# Mutating a minibinder at the sheet edge of a UspA family protein

The surface covered by this binder was an exposed β-strand near the target's C-terminus, together with the helix ends flanking it and the N-terminal tail. The target was a nucleotide-binding universal stress protein of the UspA family from Microbacteriaceae, and the minibinder had 73 residues.

Target sequence: MDTNDISTTGRVVIGVDGSAPSIAALRYAAVIGGALDAELTAVAVWQAPIAYGEAALYSTWSPEDDARNMLADITQKAFPDGPPHGFRTALVHGSAAKALVEVSRDAAMLVVGSRGHGGFAGLLLGSVSSACAEYASCPVLVHHGRHD

Starting binder: EKRVLRVVRIEADGRTFILSFNKLEDGRYQVYIKLSPDNDLVLNVDAEEDPEDVEEAVKEYLRKLFRFFRRRR

The two are predicted to dock like this:
Amino acid sequence: MDTNDISTTGRVVIGVDGSAPSIAALRYAAVIGGALDAELTAVAVWQAPIAYGEAALYSTWSPEDDARNMLADITQKAFPDGPPHGFRTALVHGSAAKALVEVSRDAAMLVVGSRGHGGFAGLLLGSVSSACAEYASCPVLVHHGRHD
Amino acid sequence: EKRVLRVVRIEADGRTFILSFNKLEDGRYQVYIKLSPDNDLVLNVDAEEDPEDVEEAVKEYLRKLFRFFRRRR
Repeated sequence: MDTNDISTTGRVVIGVDGSAPSIAALRYAAVIGGALDAELTAVAVWQAPIAYGEAALYSTWSPEDDARNMLADITQKAFPDGPPHGFRTALVHGSAAKALVEVSRDAAMLVVGSRGHGGFAGLLLGSVSSACAEYASCPVLVHHGRHD
Repeated sequence: EKRVLRVVRIEADGRTFILSFNKLEDGRYQVYIKLSPDNDLVLNVDAEEDPEDVEEAVKEYLRKLFRFFRRRR
């Protein structure tokens, strides 16, 4: 392999979960997008709770709407002066790792937090970031949530 | 469980990087690169690749990435 297996065209995809570390990750992903001449897409993955359709029990509660509001909120916090050119957001239904791997097909890079969906703070990859690192077809940047 | 098969030190764009190679169950190499205290880059490479070719490909990728950061002043 003396050729670059890494694509640098098109887009940078970042999975976000609304946490404060996601804001820092989103800002960093924007810098990476500029460096790779790629447009940034922030993806929120949502899923109804498995326990007996929690959305059905709470007729006004919607995980999809929560994810939509989270995307709007994190975008405003990360980019108070406006997002970079070509910035997009997307809502995807499903399991976080599978959705992020699928959405990042043909992307130049996938950015995930080390704690992501169901994750833990610290030095180890969570289940989502580990699965993304193993299965994504592009380079995966793991952004840790703490700055010490 | 991850087993580190190889640790190499490379230079790209005036910076030194530590690469850790692990082997995945499907036979691919997974390469971890510490970019900064808060950011790790992970690449997966086919097992049939010459390790020296993998190192050069990673070095070229890092040059692109860090040259853009530096050139932007």

The binder's fourth strand and the loop before it paired with the backbone of target V140, V142 and H144, while its helix lay against the tail and target V31, I32, A35 and L36. All structures and binding effects described here were predicted by computation, and none was observed experimentally. Each round mutated the parent sequence, meaning the best design so far, and only improvements were carried forward.

## Round 1: Q30N+Y61E

With Q30N+Y61E in place, predicted binding fell. Binder N30 preserved the hydrogen bond to the backbone of target A133, but E61 lost the tyrosine's contacts with target I6 and M109, and the binder shifted. A carboxylate was probably a poor match for that nonpolar patch.

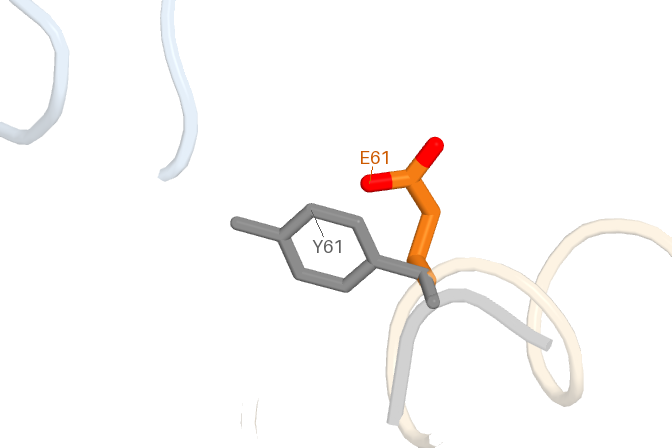
Y61E, with the old binder overlaid on the new pose; close-ups show old side chains in gray, new ones in orange and any target residues in blue. These views use one predicted model apiece and draw its polar contacts as dashes; a bond that most other predictions lack is treated as absent in the text.

## Round 2: E49P+D53E

In terms of modelled binding, E49P+D53E was a step backward from the parent sequence. Both positions let go of target M1. The binder also moved, losing contacts with target A133 and bringing its D26 near target E134, where like charges may have repelled.

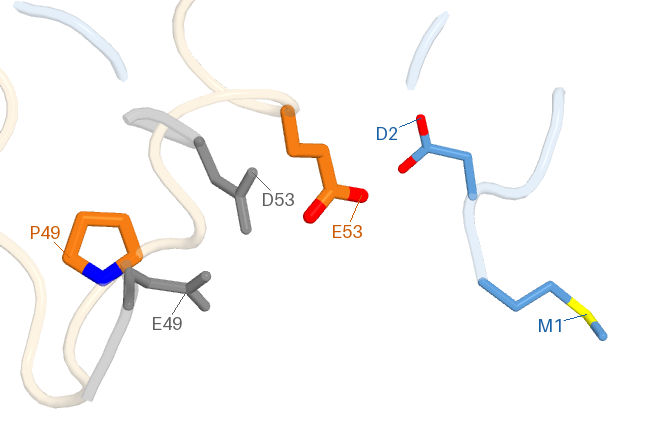
E49P+D53E beside target M1 and D2.

## Round 3: L65R+F69I

Predicted binding after L65R+F69I was on par with that of the parent sequence. Binder R65 only grazed target L36, and I69 retained target A35 but lost V31 and I32. The binder shifted, apparently accommodating the looser fit.

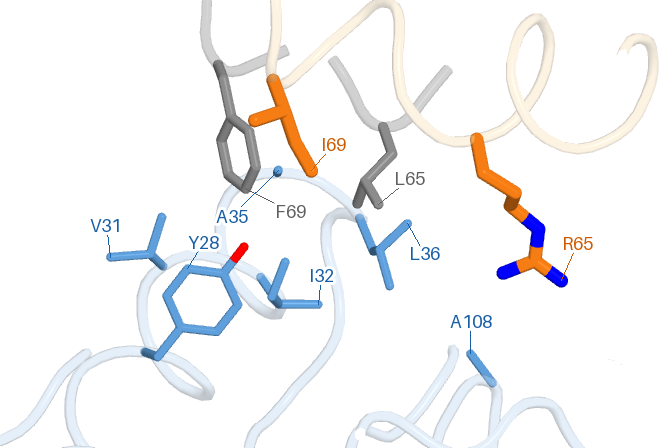
L65R+F69I with target V31, I32, A35 and L36.

## Round 4: K2Q+D40Y

With K2Q+D40Y, the modelled association seemed to hold. Binder Y40 traded a hydrogen bond to target H144 for one to the A121 backbone and a contact with L123, perhaps an even exchange. Binder Q2 just brushed target F120.

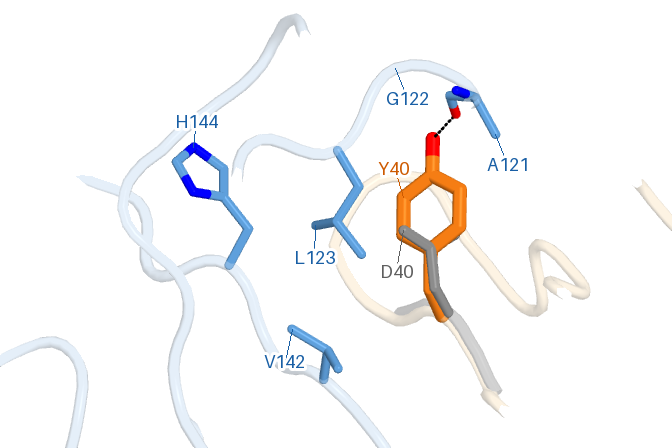
D40Y among target A121, L123, V142 and H144.

## Round 5: E49D+Y61N

With E49D+Y61N in place, computed binding stayed level. Binder D49 lost target M1, and N61 lost target M109. However, N61 and binder K64 both formed hydrogen bonds to the backbone of target I6, which may have compensated.

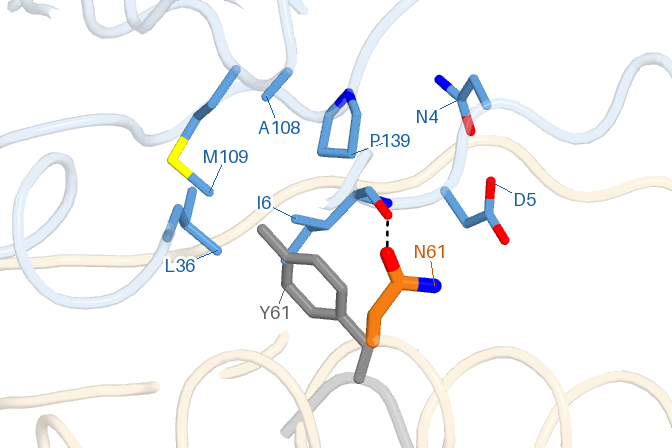
Y61N near target D5, I6 and M109.

## Round 6: D40E+L41I

For predicted binding, D40E+L41I was neither a gain nor a loss. Binder E40 reproduced the aspartate's hydrogen bonds to target V142 and H144, while I41 sat more snugly against target M109 and L141. Both mutations conserved the side chain's chemical character.

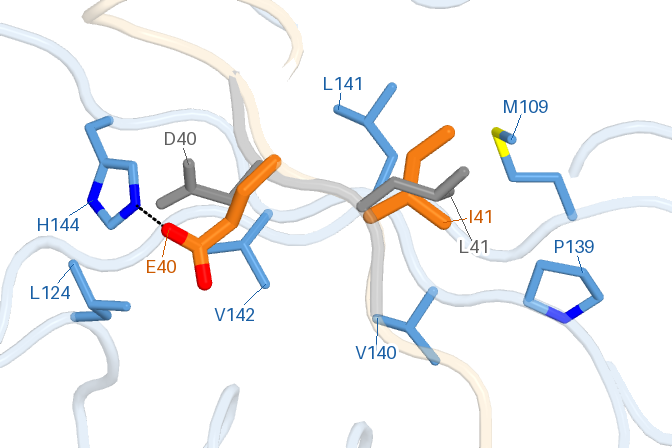
D40E+L41I with target M109, L141, V142 and H144.

## Round 7: Y32V+N44G

Binding after Y32V+N44G was predicted to match that of the parent sequence. Binder V32 lost a glancing contact with target L125, and G44 gave up hydrogen bonds to the backbone of target A133 and E134. The contacts did not explain why this was tolerated.

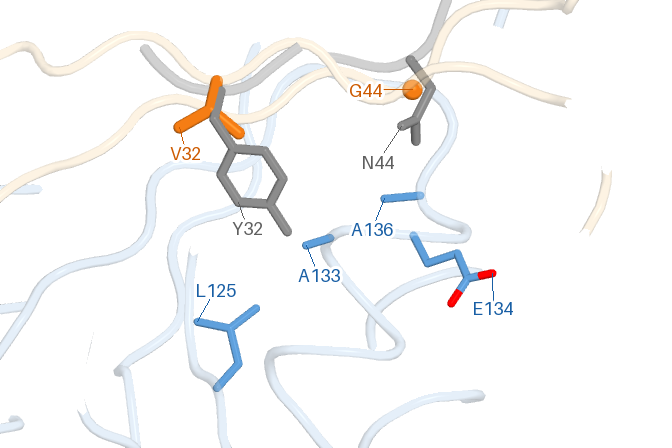
Y32V+N44G near target L125, A133 and E134.

## Round 8: Y61W+L65G

With Y61W+L65G, the computed association seemed to deteriorate. Binder W61 kept target M109 but exchanged I6 for L36, which binder G65 no longer reached, and the pose changed. Either the bulkier ring or a helix-loosening glycine could have been responsible.

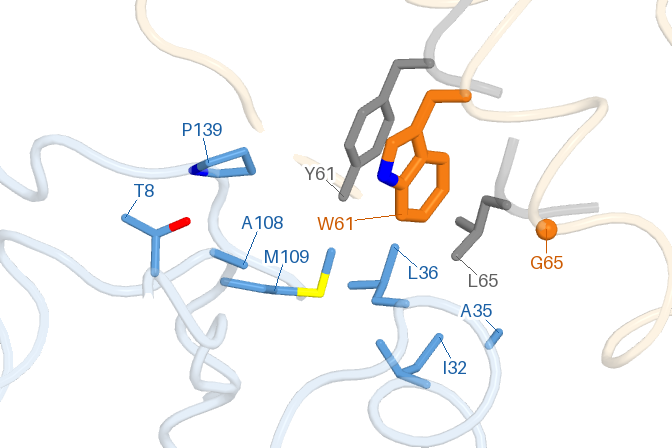
Y61W+L65G facing target I32, L36 and M109.

## Round 9: L41F+D53G

With L41F+D53G in place, predicted binding fell steeply. The binder could not be placed reliably, so its new contacts were unknown. Binder L41 had rested lightly by target M109 and P139 through L141, where a ring might not fit, and glycine might have weakened the helix beside target M1.

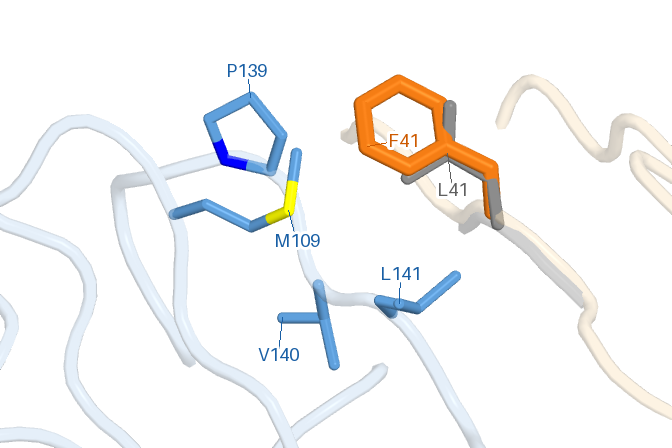
L41F with target M109, P139, V140 and L141.

## Round 10: D40I+D50K

In modelled binding, D40I+D50K neither gained nor lost ground. Binder I40 kept the backbone pairing with target V142 and replaced the hydrogen bond to H144 with a nonpolar contact to L123. Binder position 50 had no lasting contact with either charge.

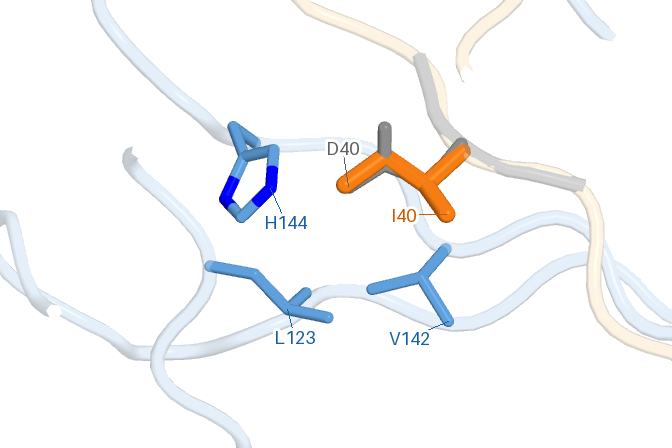
D40I beside target L123, V142 and H144.

## Round 11: D53S+F68E

Expected binding after D53S+F68E was comparable to that of the parent sequence. Binder S53 released target M1, while E68 lay against target A35 as the phenylalanine had. That contact apparently did not require a ring.

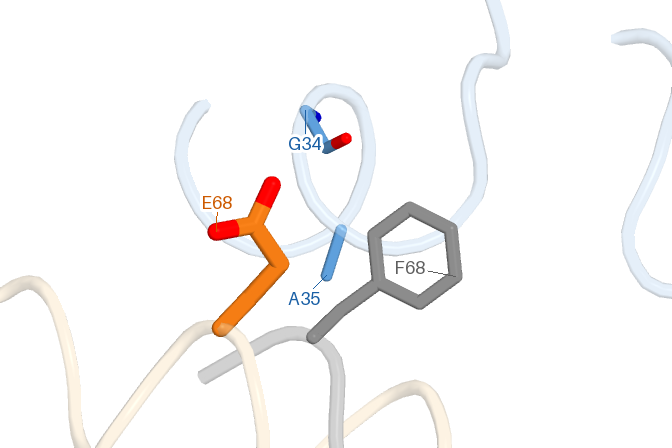
F68E next to target G34 and A35.

## Round 12: Y61F+F68M

With Y61F+F68M, the predicted association appeared unchanged. Binder F61, lacking the hydroxyl, stayed on target M109 but lost I6. Binder M68 still met target A35, again suggesting a permissive position.

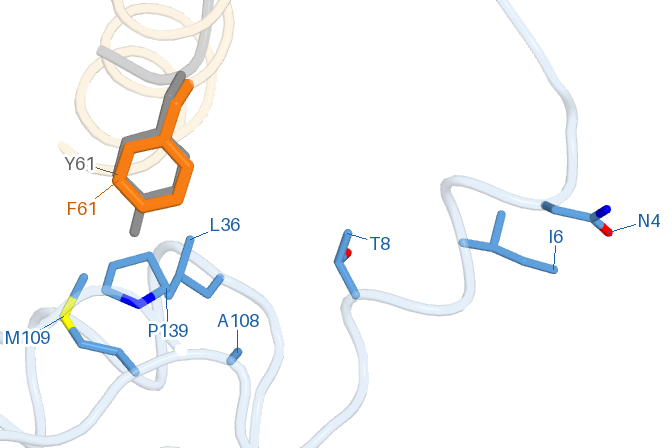
Y61F among target I6, A108, M109 and P139.

## Round 13: L35Y+V45N

With L35Y+V45N in place, computed binding dropped sharply. Binder Y35, like the leucine, only skimmed the target, and N45 lost target M1. These modest changes hardly accounted for so large a drop; more polar side chains may have disturbed the binder's own core.

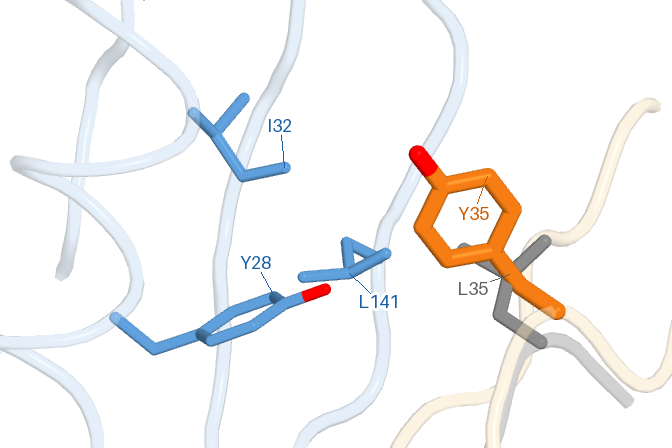
L35Y near target Y28, I32 and L141.

## Round 14: D38N+D40F

In terms of predicted binding, D38N+D40F was an improvement, and it became the parent sequence. Binder N38 and F40 kept their backbone bonds to target H144 and V142. F40 gave up the aspartate's bond to target H144 and leaned on L123, while binder L41 settled against target P139 and L141.

A phenyl ring plausibly suited that leucine. Yet tyrosine and isoleucine had also reached target L123 without a gain, so the particular fit of phenylalanine, the removal of a second negative charge, or both may have mattered.

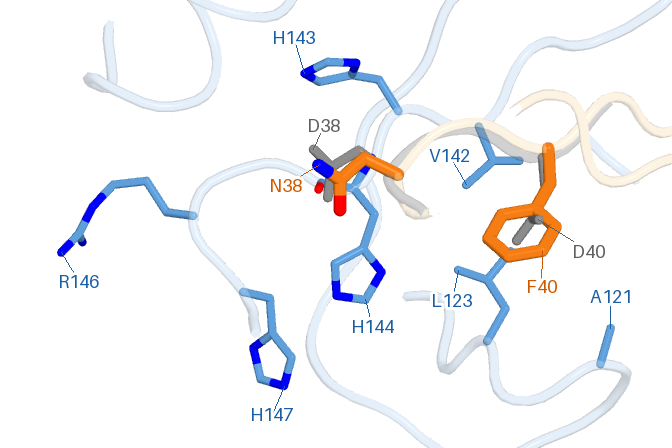
D38N+D40F with target L123, V142, H143 and H144.

## Round 15: F40L+D53E

Modelled binding after F40L+D53E was worse than that of the new parent sequence. Binder L40 stayed paired with target V142 but no longer reached L123, and E53 lost a faint contact with target T3. Losing the ring may have hurt, but its effect could not be separated from that of D53E.

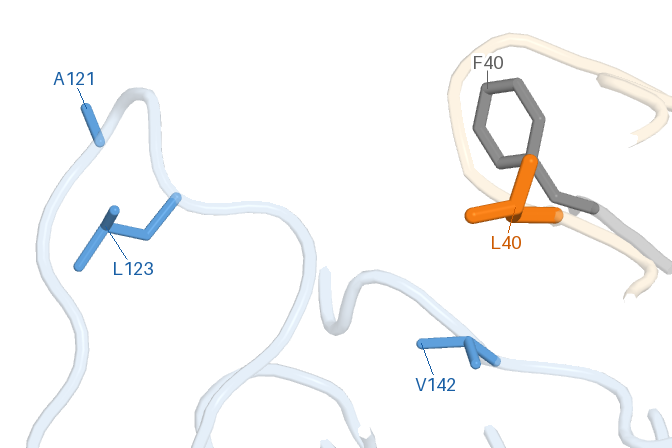
F40L beside target A121, L123 and V142.

## Round 16: A57I+Y61L

With A57I+Y61L, the predicted association seemed to weaken. In the parent sequence, binder Y61 nestled among target I6, S7, T8, M109 and P139 and hydrogen-bonded to the A108 backbone. Leucine reached only target L36 and M109, and binder I57 lost the alanine's contact with target I6. Together they probably loosened the hold on the tail.

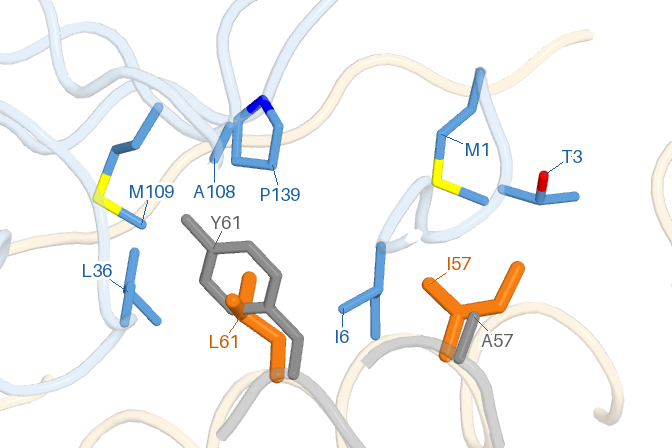
A57I+Y61L with target I6, L36, A108 and M109.

## Round 17: D53E+R71V

With D53E+R71V in place, expected binding fell. Binder position 71 had no stable contact before or after. Binder E53 again lost target T3, while binder L43 and N44 lost contacts with target I6 and M1, respectively. Every pair containing D53E had now fared worse, which cast suspicion on it, although it was never tested alone.

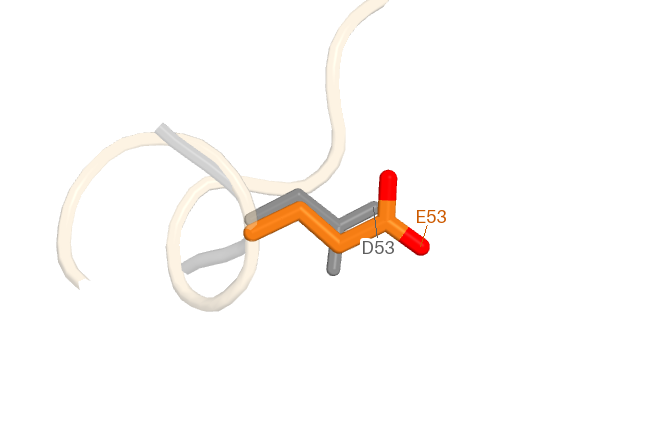
D53E, with the old binder overlaid on the new pose and no target residue near enough to draw.

## Round 18: L5V+L24K

For computed binding, L5V+L24K was an advance over the parent sequence, and both mutations were kept. Binder L24 had no persistent contact in that sequence, whereas K24 formed a salt bridge with target E134 and a hydrogen bond to its backbone. Binder K2 also paired with that glutamate, although binder R28 lost its bond there. Charge complementarity was the likeliest explanation, but V5, which stayed off the target, could have helped indirectly.

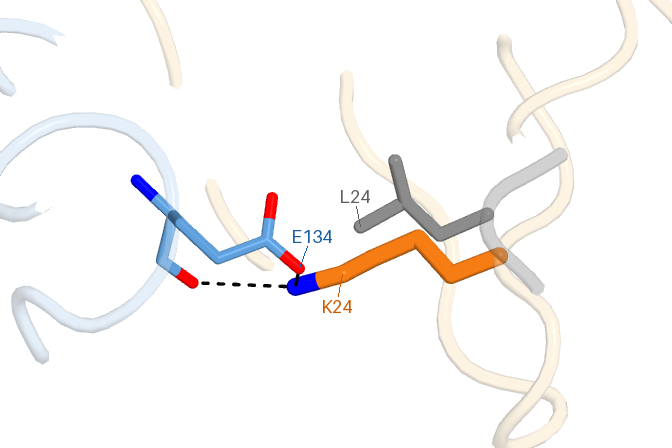
L24K beside target E134.

## The resulting complex

The best design carried L5V+L24K+D38N+D40F. It was predicted to bind better than the starting binder, and its interface was modelled with confidence.

Final binder: EKRVVRVVRIEADGRTFILSFNKKEDGRYQVYIKLSPNNFLVLNVDAEEDPEDVEEAVKEYLRKLFRFFRRRR

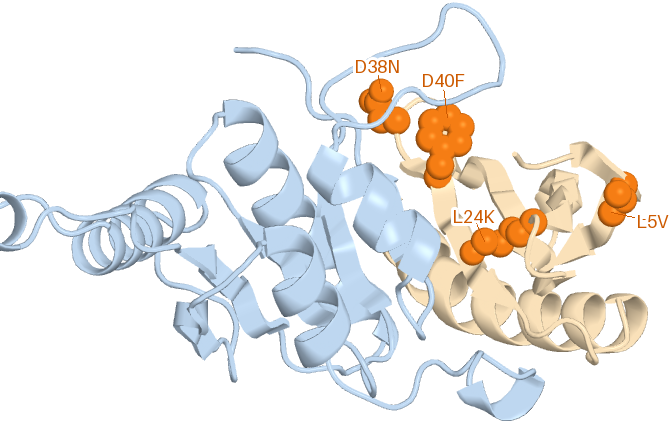
The whole final complex, with the target pale blue, the binder pale orange and side chains that differ from the start as orange spheres.

## What this target wants from a binder

The predictions favored a strand paired along the target's sheet edge, with binder N38, F40 and V42 bonded through their backbones to target H144, V142 and V140. Nonpolar side chains lined this seam: phenylalanine at binder position 40 against target L123, leucine or isoleucine at 41 against target L141, and leucine at 43 against target I6 and P139. At the polar margins, the favored design had a neutral asparagine at binder position 38 and a lysine at 24 facing target E134.

On the binder's helix, a small A57 and an aromatic Y61 held the target's tail, with Y61 also covering target M109. Phenylalanine and asparagine were tolerated at 61 in the starting background, whereas pairs containing glutamate, tryptophan or leucine there lost ground. Binder positions 68 and 69 accepted the substitutions tried.

Because mutations always came in pairs, the warnings remained inferences. The predictions argued against glutamate at binder position 53 and glycine in the helix, and most strongly against L41F+D53G and L35Y+V45N, which suggested keeping binder positions 35, 41 and 45 aliphatic.